User: What surface does this nanobody cover on its target, an Lrp/AsnC ligand binding domain-containing protein from Halomonas?

Target: MITIFVEVRADKTHAADLEALKARFSGPEIQQCYYVTGEADFMLVLLVPSMRRFQAICDALFHENPNVKWFRTLVALDRVKTSQEALPA

Starting nanobody: QVQLQESGGGLVQAGGSLRLSCAASGIALRGNTVAWYRQTPGKQRERIAIIESGGGIDYVDSVKGRFTISRDDAKNTMYLQMNSLIPEDTAVYYCNLDQERDQRHDFFWGRGTQVTVSS

Computed backbone of the complex, before any changes:
Amino acid sequence: MITIFVEVRADKTHAADLEALKARFSGPEIQQCYYVTGEADFMLVLLVPSMRRFQAICDALFHENPNVKWFRTLVALDRVKTSQEALPA
Amino acid sequence: QVQLQESGGGLVQAGGSLRLSCAASGIALRGNTVAWYRQTPGKQRERIAIIESGGGIDYVDSVKGRFTISRDDAKNTMYLQMNSLIPEDTAVYYCNLDQERDQRHDFFWGRGTQVTVSS
């Protein structure tokens, strides 16, 4: 399993547009989704079995969504420090 | 100011051809990933043809052999040649530029051009 962090910036930020984006960020591979401060609007934490599966998720959630202005990915190369809690399945 | 503008859409009979153009200003097509998408009302926008930043070209199965994506970097314009059109190709067609740097994707969209294929 691969942990990937994704920053997402919306183009349209009215309440209905943001609720629509939040609703799309609900698949089982999306472990966490935060509405954040700063340049991005959302921070997602994904857990995926492969980079091929991750690309399919990017196509569906980001490339095919005209309200995504930009997104940025950071692939975790190592778990330097993590909690001992089990991740949701 | 980045702007993408599609042209060349219209009404065409089944079996006919159209060539769509997308002119870019404020950003170069060269070195970036470019694509054509289409959308019918009530459905999600679908990427149908892509030229990746490295030059790789791909299509969805429903348009392979009928559609050809190309670009002219000197004119800062990309094209979609659409042959053997069928009524199922009826949609709004959008050009898209994906500027990728440091694993970040910045997206720029055109306003869309309607293609209508009559039987």

Expert: It covers a helix, a loop and the following strand. The binder's CDR3, numbered sequentially along the chain, pairs backbone to backbone with target Lys69, Phe71 and Thr73, while its framework meets Asp59 through Pro66. Every structure and outcome here is a computer prediction, not a measurement.

User: How do the binder swaps Arg104→Lys and Asp106→Glu change affinity?

Expert: They probably raise it, and this mutant becomes the baseline. Both CDR3 positions still rest against target Trp70, and Lys104 keeps the salt bridge to Glu39, despite lying near the positive Arg72. The contacts don't explain the gain.

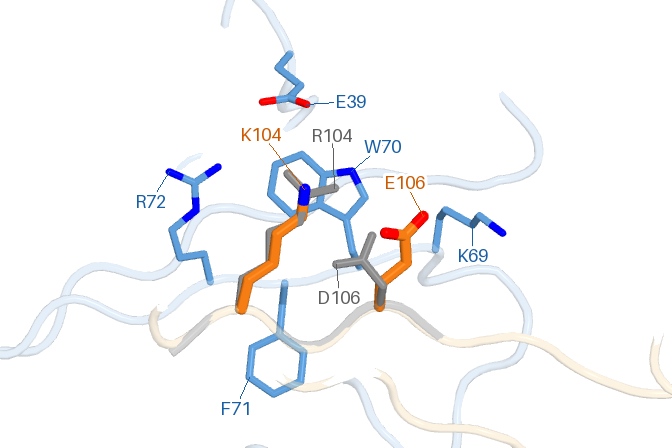
Arg104→Lys and Asp106→Glu near Glu39, Trp70 and Arg72, with old side chains gray, new ones orange and target residues blue. These views use one predicted model apiece and draw its polar contacts as dashes; only those that persist from model to model count as bonds in the text.

User: Do Asp98→Leu, Lys104→Arg, Phe107→Ile and Phe108→Leu compromise recognition?

Expert: Yes, predicted recognition falls sharply. Leu98 gains contact with target His63, but Ile107 no longer reaches Val68, and binder Tyr37 loses its hydrogen bond to the His63 backbone. No single swap can be blamed.

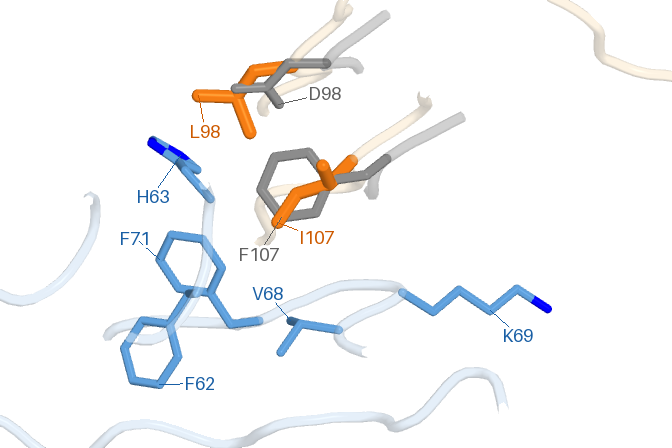
Phe107→Ile and Asp98→Leu beside target His63, Val68 and Phe71.

User: Do Gln103→Glu, Lys104→Val, His105→Tyr and Phe107→His improve recognition?

Expert: No, it is predicted to be far worse, with no reliable binding position. Valine cannot form the Glu39 salt bridge, and histidine may be too polar for the patch around target Val68 and Phe71.

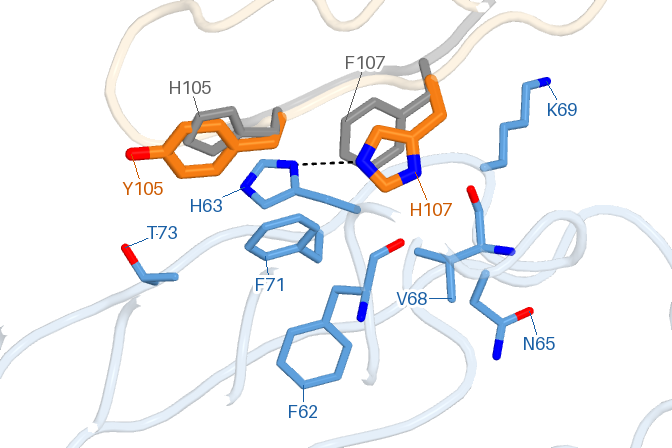
Phe107→His and His105→Tyr with target His63, Val68 and Phe71.

User: What do Asp98→Asn, Lys104→Arg, His105→Pro and Phe107→Ala do to the strength of the complex?

Expert: They greatly weaken the modelled complex, leaving its arrangement uncertain. Proline lacks the backbone NH for pairing with target Phe71, and alanine offers little hydrophobic surface, so either could contribute.

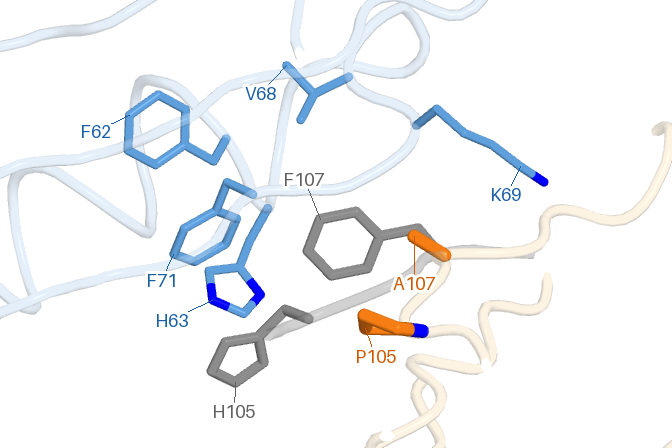
Phe107→Ala and His105→Pro, laid onto the baseline's pose, near target His63 and Phe71.

User: How does Phe108→Tyr change affinity?

Expert: It probably leaves it unchanged. Phe108 only grazes target Lys69, and tyrosine makes no lasting contact. The baseline stays.

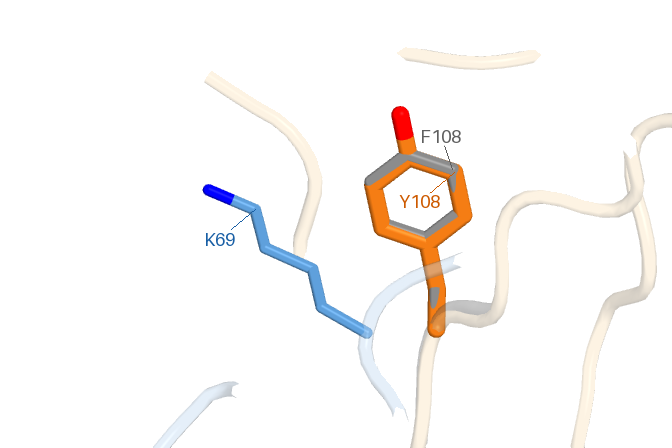
Phe108→Tyr near target Lys69.

User: Does Gln103→Tyr compromise recognition?

Expert: No, predicted recognition is unaffected. This position hydrogen-bonds to target Thr73 through its backbone, which tyrosine does too.

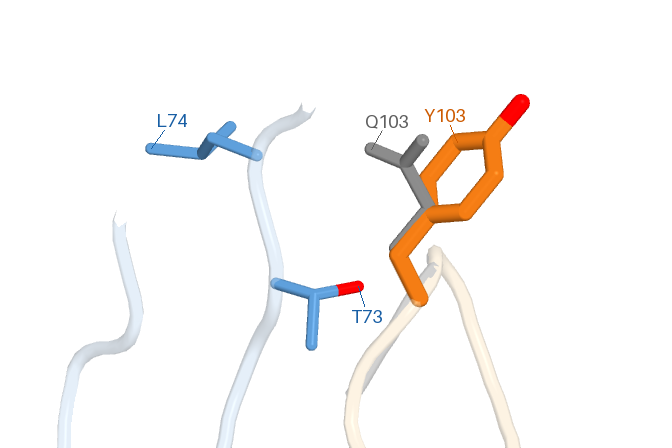
Gln103→Tyr beside target Thr73 and Leu74.

User: Do Gly56→Ser and Lys104→Arg improve recognition?

Expert: No, it is expected to stay about the same. Position 56, in CDR2, is off the interface, and arginine keeps the Glu39 salt bridge. Either positive residue seems to serve at 104.

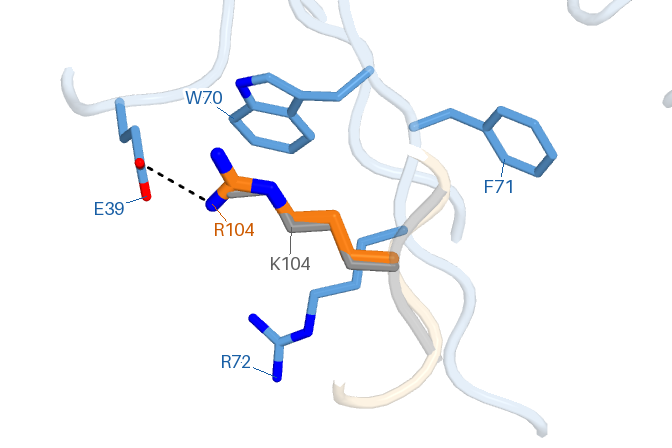
Lys104→Arg among target Glu39, Trp70 and Arg72.

User: What does Phe107→Leu do to the strength of the complex?

Expert: It strengthens the predicted complex and is carried forward. Leucine keeps target His63, Phe71 and the backbone bond to Lys69, though the Val68 contact and binder Tyr37's hydrogen bond drop out. It may fit more comfortably, but the contacts don't show why, since isoleucine touches the same residues in a much poorer mutant.

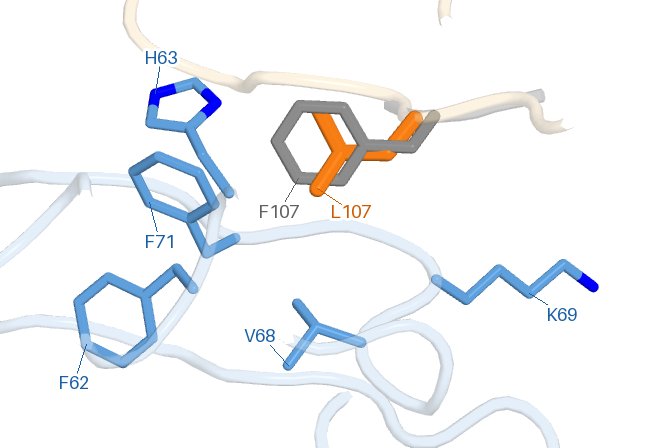
Phe107→Leu among target His63, Val68 and Phe71.

User: How do Asp98→Phe, Gln103→Ile, Lys104→Ser and Glu106→Tyr change affinity?

Expert: They probably lower it a lot. Phe98 adds packing against target His63 and Phe71, and Ile103 against Leu74. Ser104 hydrogen-bonds to Arg72 but gives up Glu39 and Trp70, a loss that may outweigh those additions.

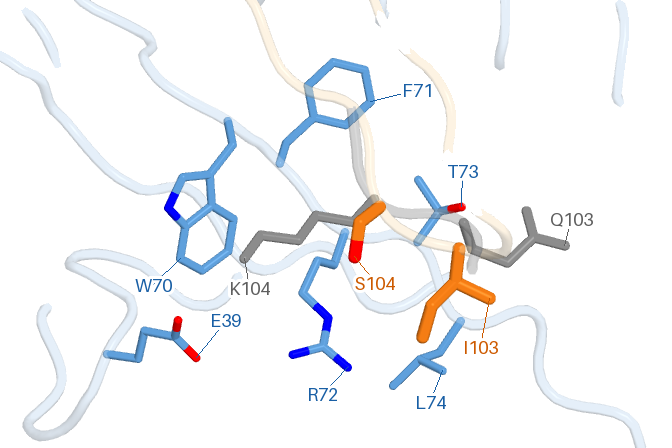
Gln103→Ile and Lys104→Ser near target Glu39, Arg72 and Leu74.

User: Do Glu52→Leu, Gln103→Gly, Lys104→Arg and Glu106→Ser compromise recognition?

Expert: Yes, severely, according to the prediction. Position 52, in CDR2, has no stable contact, and the links to target Glu39 and Thr73 survive. However, Ser106 merely brushes Trp70, and glycine may loosen the paired strand.

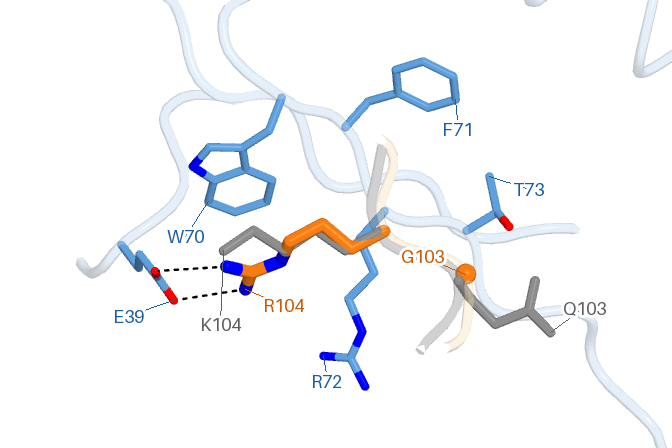
Lys104→Arg and Gln103→Gly near target Glu39, Trp70 and Thr73.

User: Do Asp98→Asn, Asp102→Ala, Lys104→Asp and Leu107→Ile improve recognition?

Expert: No, predicted recognition is much worse, and the binder finds no convincing placement. Asp104 would put a negative charge where lysine pairs with target Glu39, making repulsion one plausible cause.

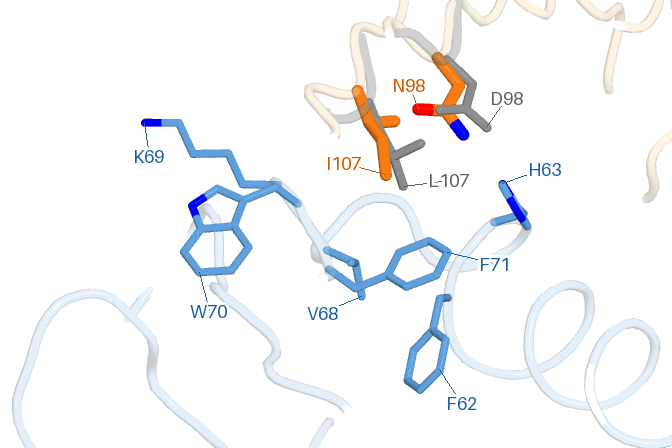
Leu107→Ile and Asp98→Asn, laid onto the baseline's pose, near target His63 and Phe71.

User: What does Gln103→Asn do to the strength of the complex?

Expert: Nothing notable is predicted. The shorter side chain leaves the backbone bond to target Thr73 intact.

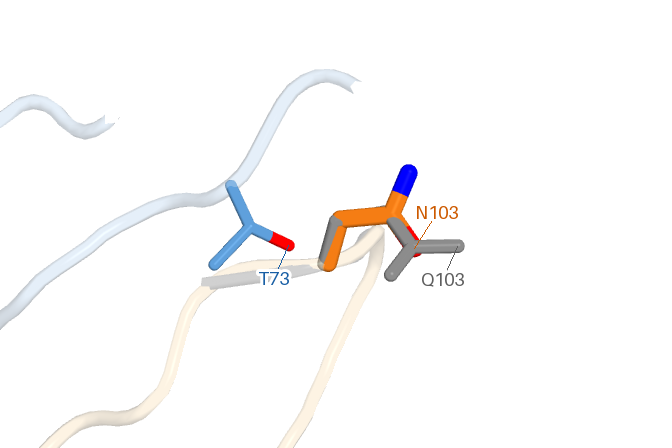
Gln103→Asn beside target Thr73.

User: How does Val34→Ile together with Gln103→Asn change affinity?

Expert: It probably stays about level, so neither is kept. Position 34, in CDR1, is off the interface. Binder Lys104 loses its salt bridge to Glu39 here, suggesting that this bond is not indispensable.

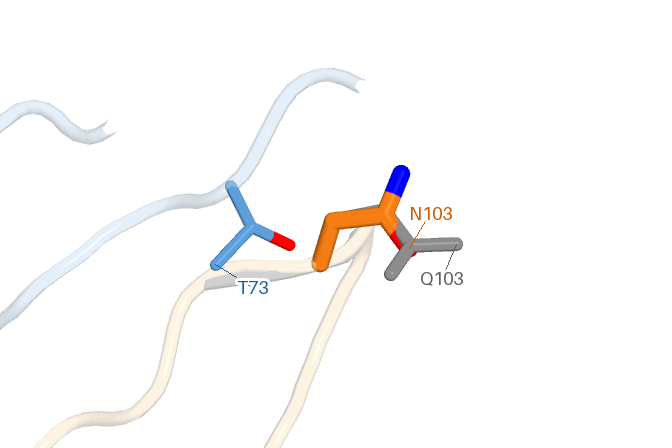
Gln103→Asn and target Thr73 in the double mutant.

User: Does His105→Leu compromise recognition?

Expert: Yes, the predicted loss is large. Leucine retains both the backbone bond and the packing with target Phe71, and binder Asp98 even gains a hydrogen bond to His63. The contacts don't account for the drop, though histidine's flat, polar ring may suit this spot better.

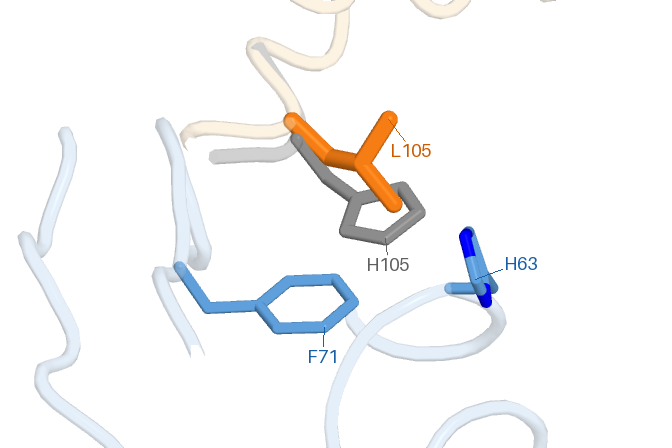
His105→Leu beside target His63 and Phe71.

User: Do Gln103→Trp, His105→Met, Glu106→Val and Leu107→Tyr improve recognition?

Expert: No, it is expected to worsen greatly, with no trustworthy docked structure. Losing the histidine against target Phe71 may contribute, as may a bulkier, more polar residue at 107.

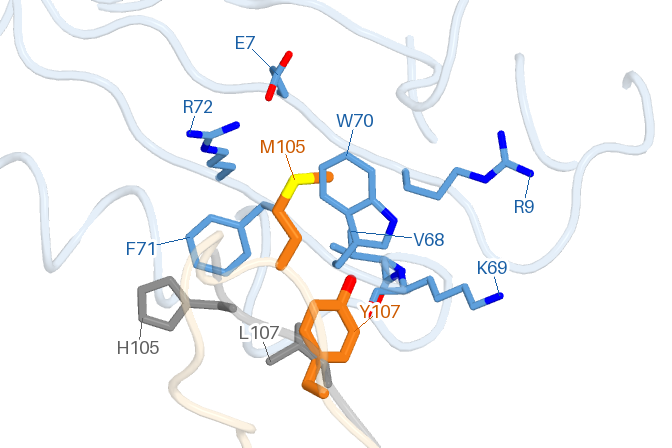
Leu107→Tyr and His105→Met, laid onto the baseline's pose, with target Val68, Trp70 and Phe71.

User: What do Thr33→Asn, Glu52→Leu, Gly54→Ser and Asp102→Asn do to the strength of the complex?

Expert: They strengthen the modelled complex, and all join the baseline. The CDR1 and CDR2 swaps make no consistent target contact, and Asn102 skims Arg72 as aspartate does. Binder His105 now also leans on target His63, so the effect may be indirect, and no one swap earns the credit.

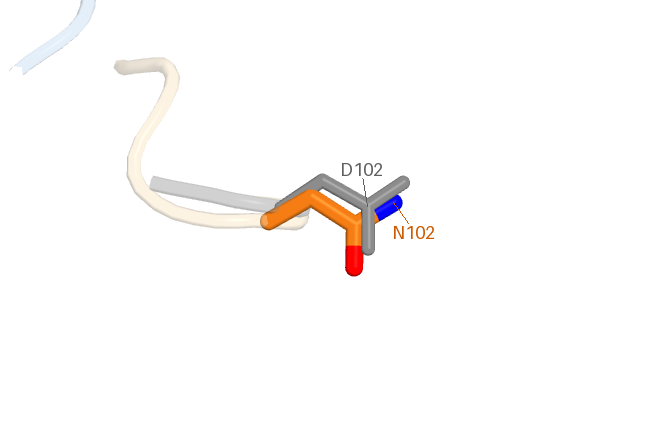
Asp102→Asn, with no target residue close enough to draw.

User: How do Asp98→Thr, Asn102→Ser, His105→Gly and Leu107→His change affinity?

Expert: They probably lower it steeply, and no dependable pose emerges. Glycine removes the ring lying against target His63 and Phe71, while histidine brings polarity to the patch Leu107 covers, which in this baseline includes Val68.

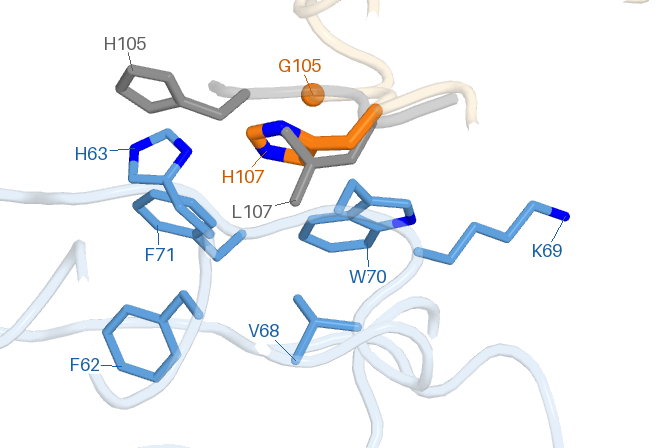
Leu107→His and His105→Gly, laid onto the baseline's pose, near target His63, Val68 and Phe71.

User: Which design is best overall?

Expert: The one carrying Thr33→Asn, Glu52→Leu, Gly54→Ser, Asp102→Asn, Arg104→Lys, Asp106→Glu and Phe107→Leu. It is predicted to bind far better than the start, with a confidently modelled interface.

Final nanobody: QVQLQESGGGLVQAGGSLRLSCAASGIALRGNNVAWYRQTPGKQRERIAIILSSGGIDYVDSVKGRFTISRDDAKNTMYLQMNSLIPEDTAVYYCNLDQERNQKHELFWGRGTQVTVSS

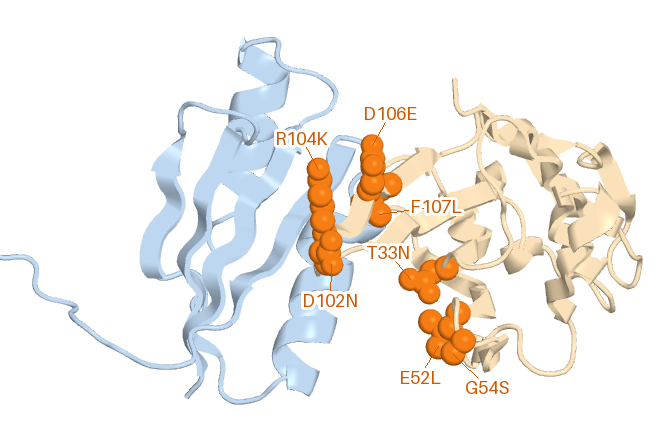
The whole final complex, target pale blue and binder pale orange, with side chains that differ from the start as orange spheres.

User: What does this target want from a binder?

Expert: The predictions favor a CDR3 whose backbone at 103, 105 and 107 pairs with target Thr73, Phe71 and Lys69. They favor lysine or arginine at 104 near Glu39, histidine at 105 against Phe71, glutamate at 106 on Trp70, and leucine over phenylalanine at 107. Position 103 tolerates tyrosine or asparagine, and 108 tolerates tyrosine.

In the framework, binder Arg47 forms a salt bridge with Asp59, Gln44 bonds to the Ala60 backbone, Tyr37 rests on Glu64, and Arg45 and Trp109 cover Pro66, though no mutant tests these.

The clearest thing to avoid is replacing His105. Neutral or acidic residues at 104, small or polar ones at 107, and swaps at Asp98 also accompany large predicted losses, but only alongside other changes, so those warnings are less certain.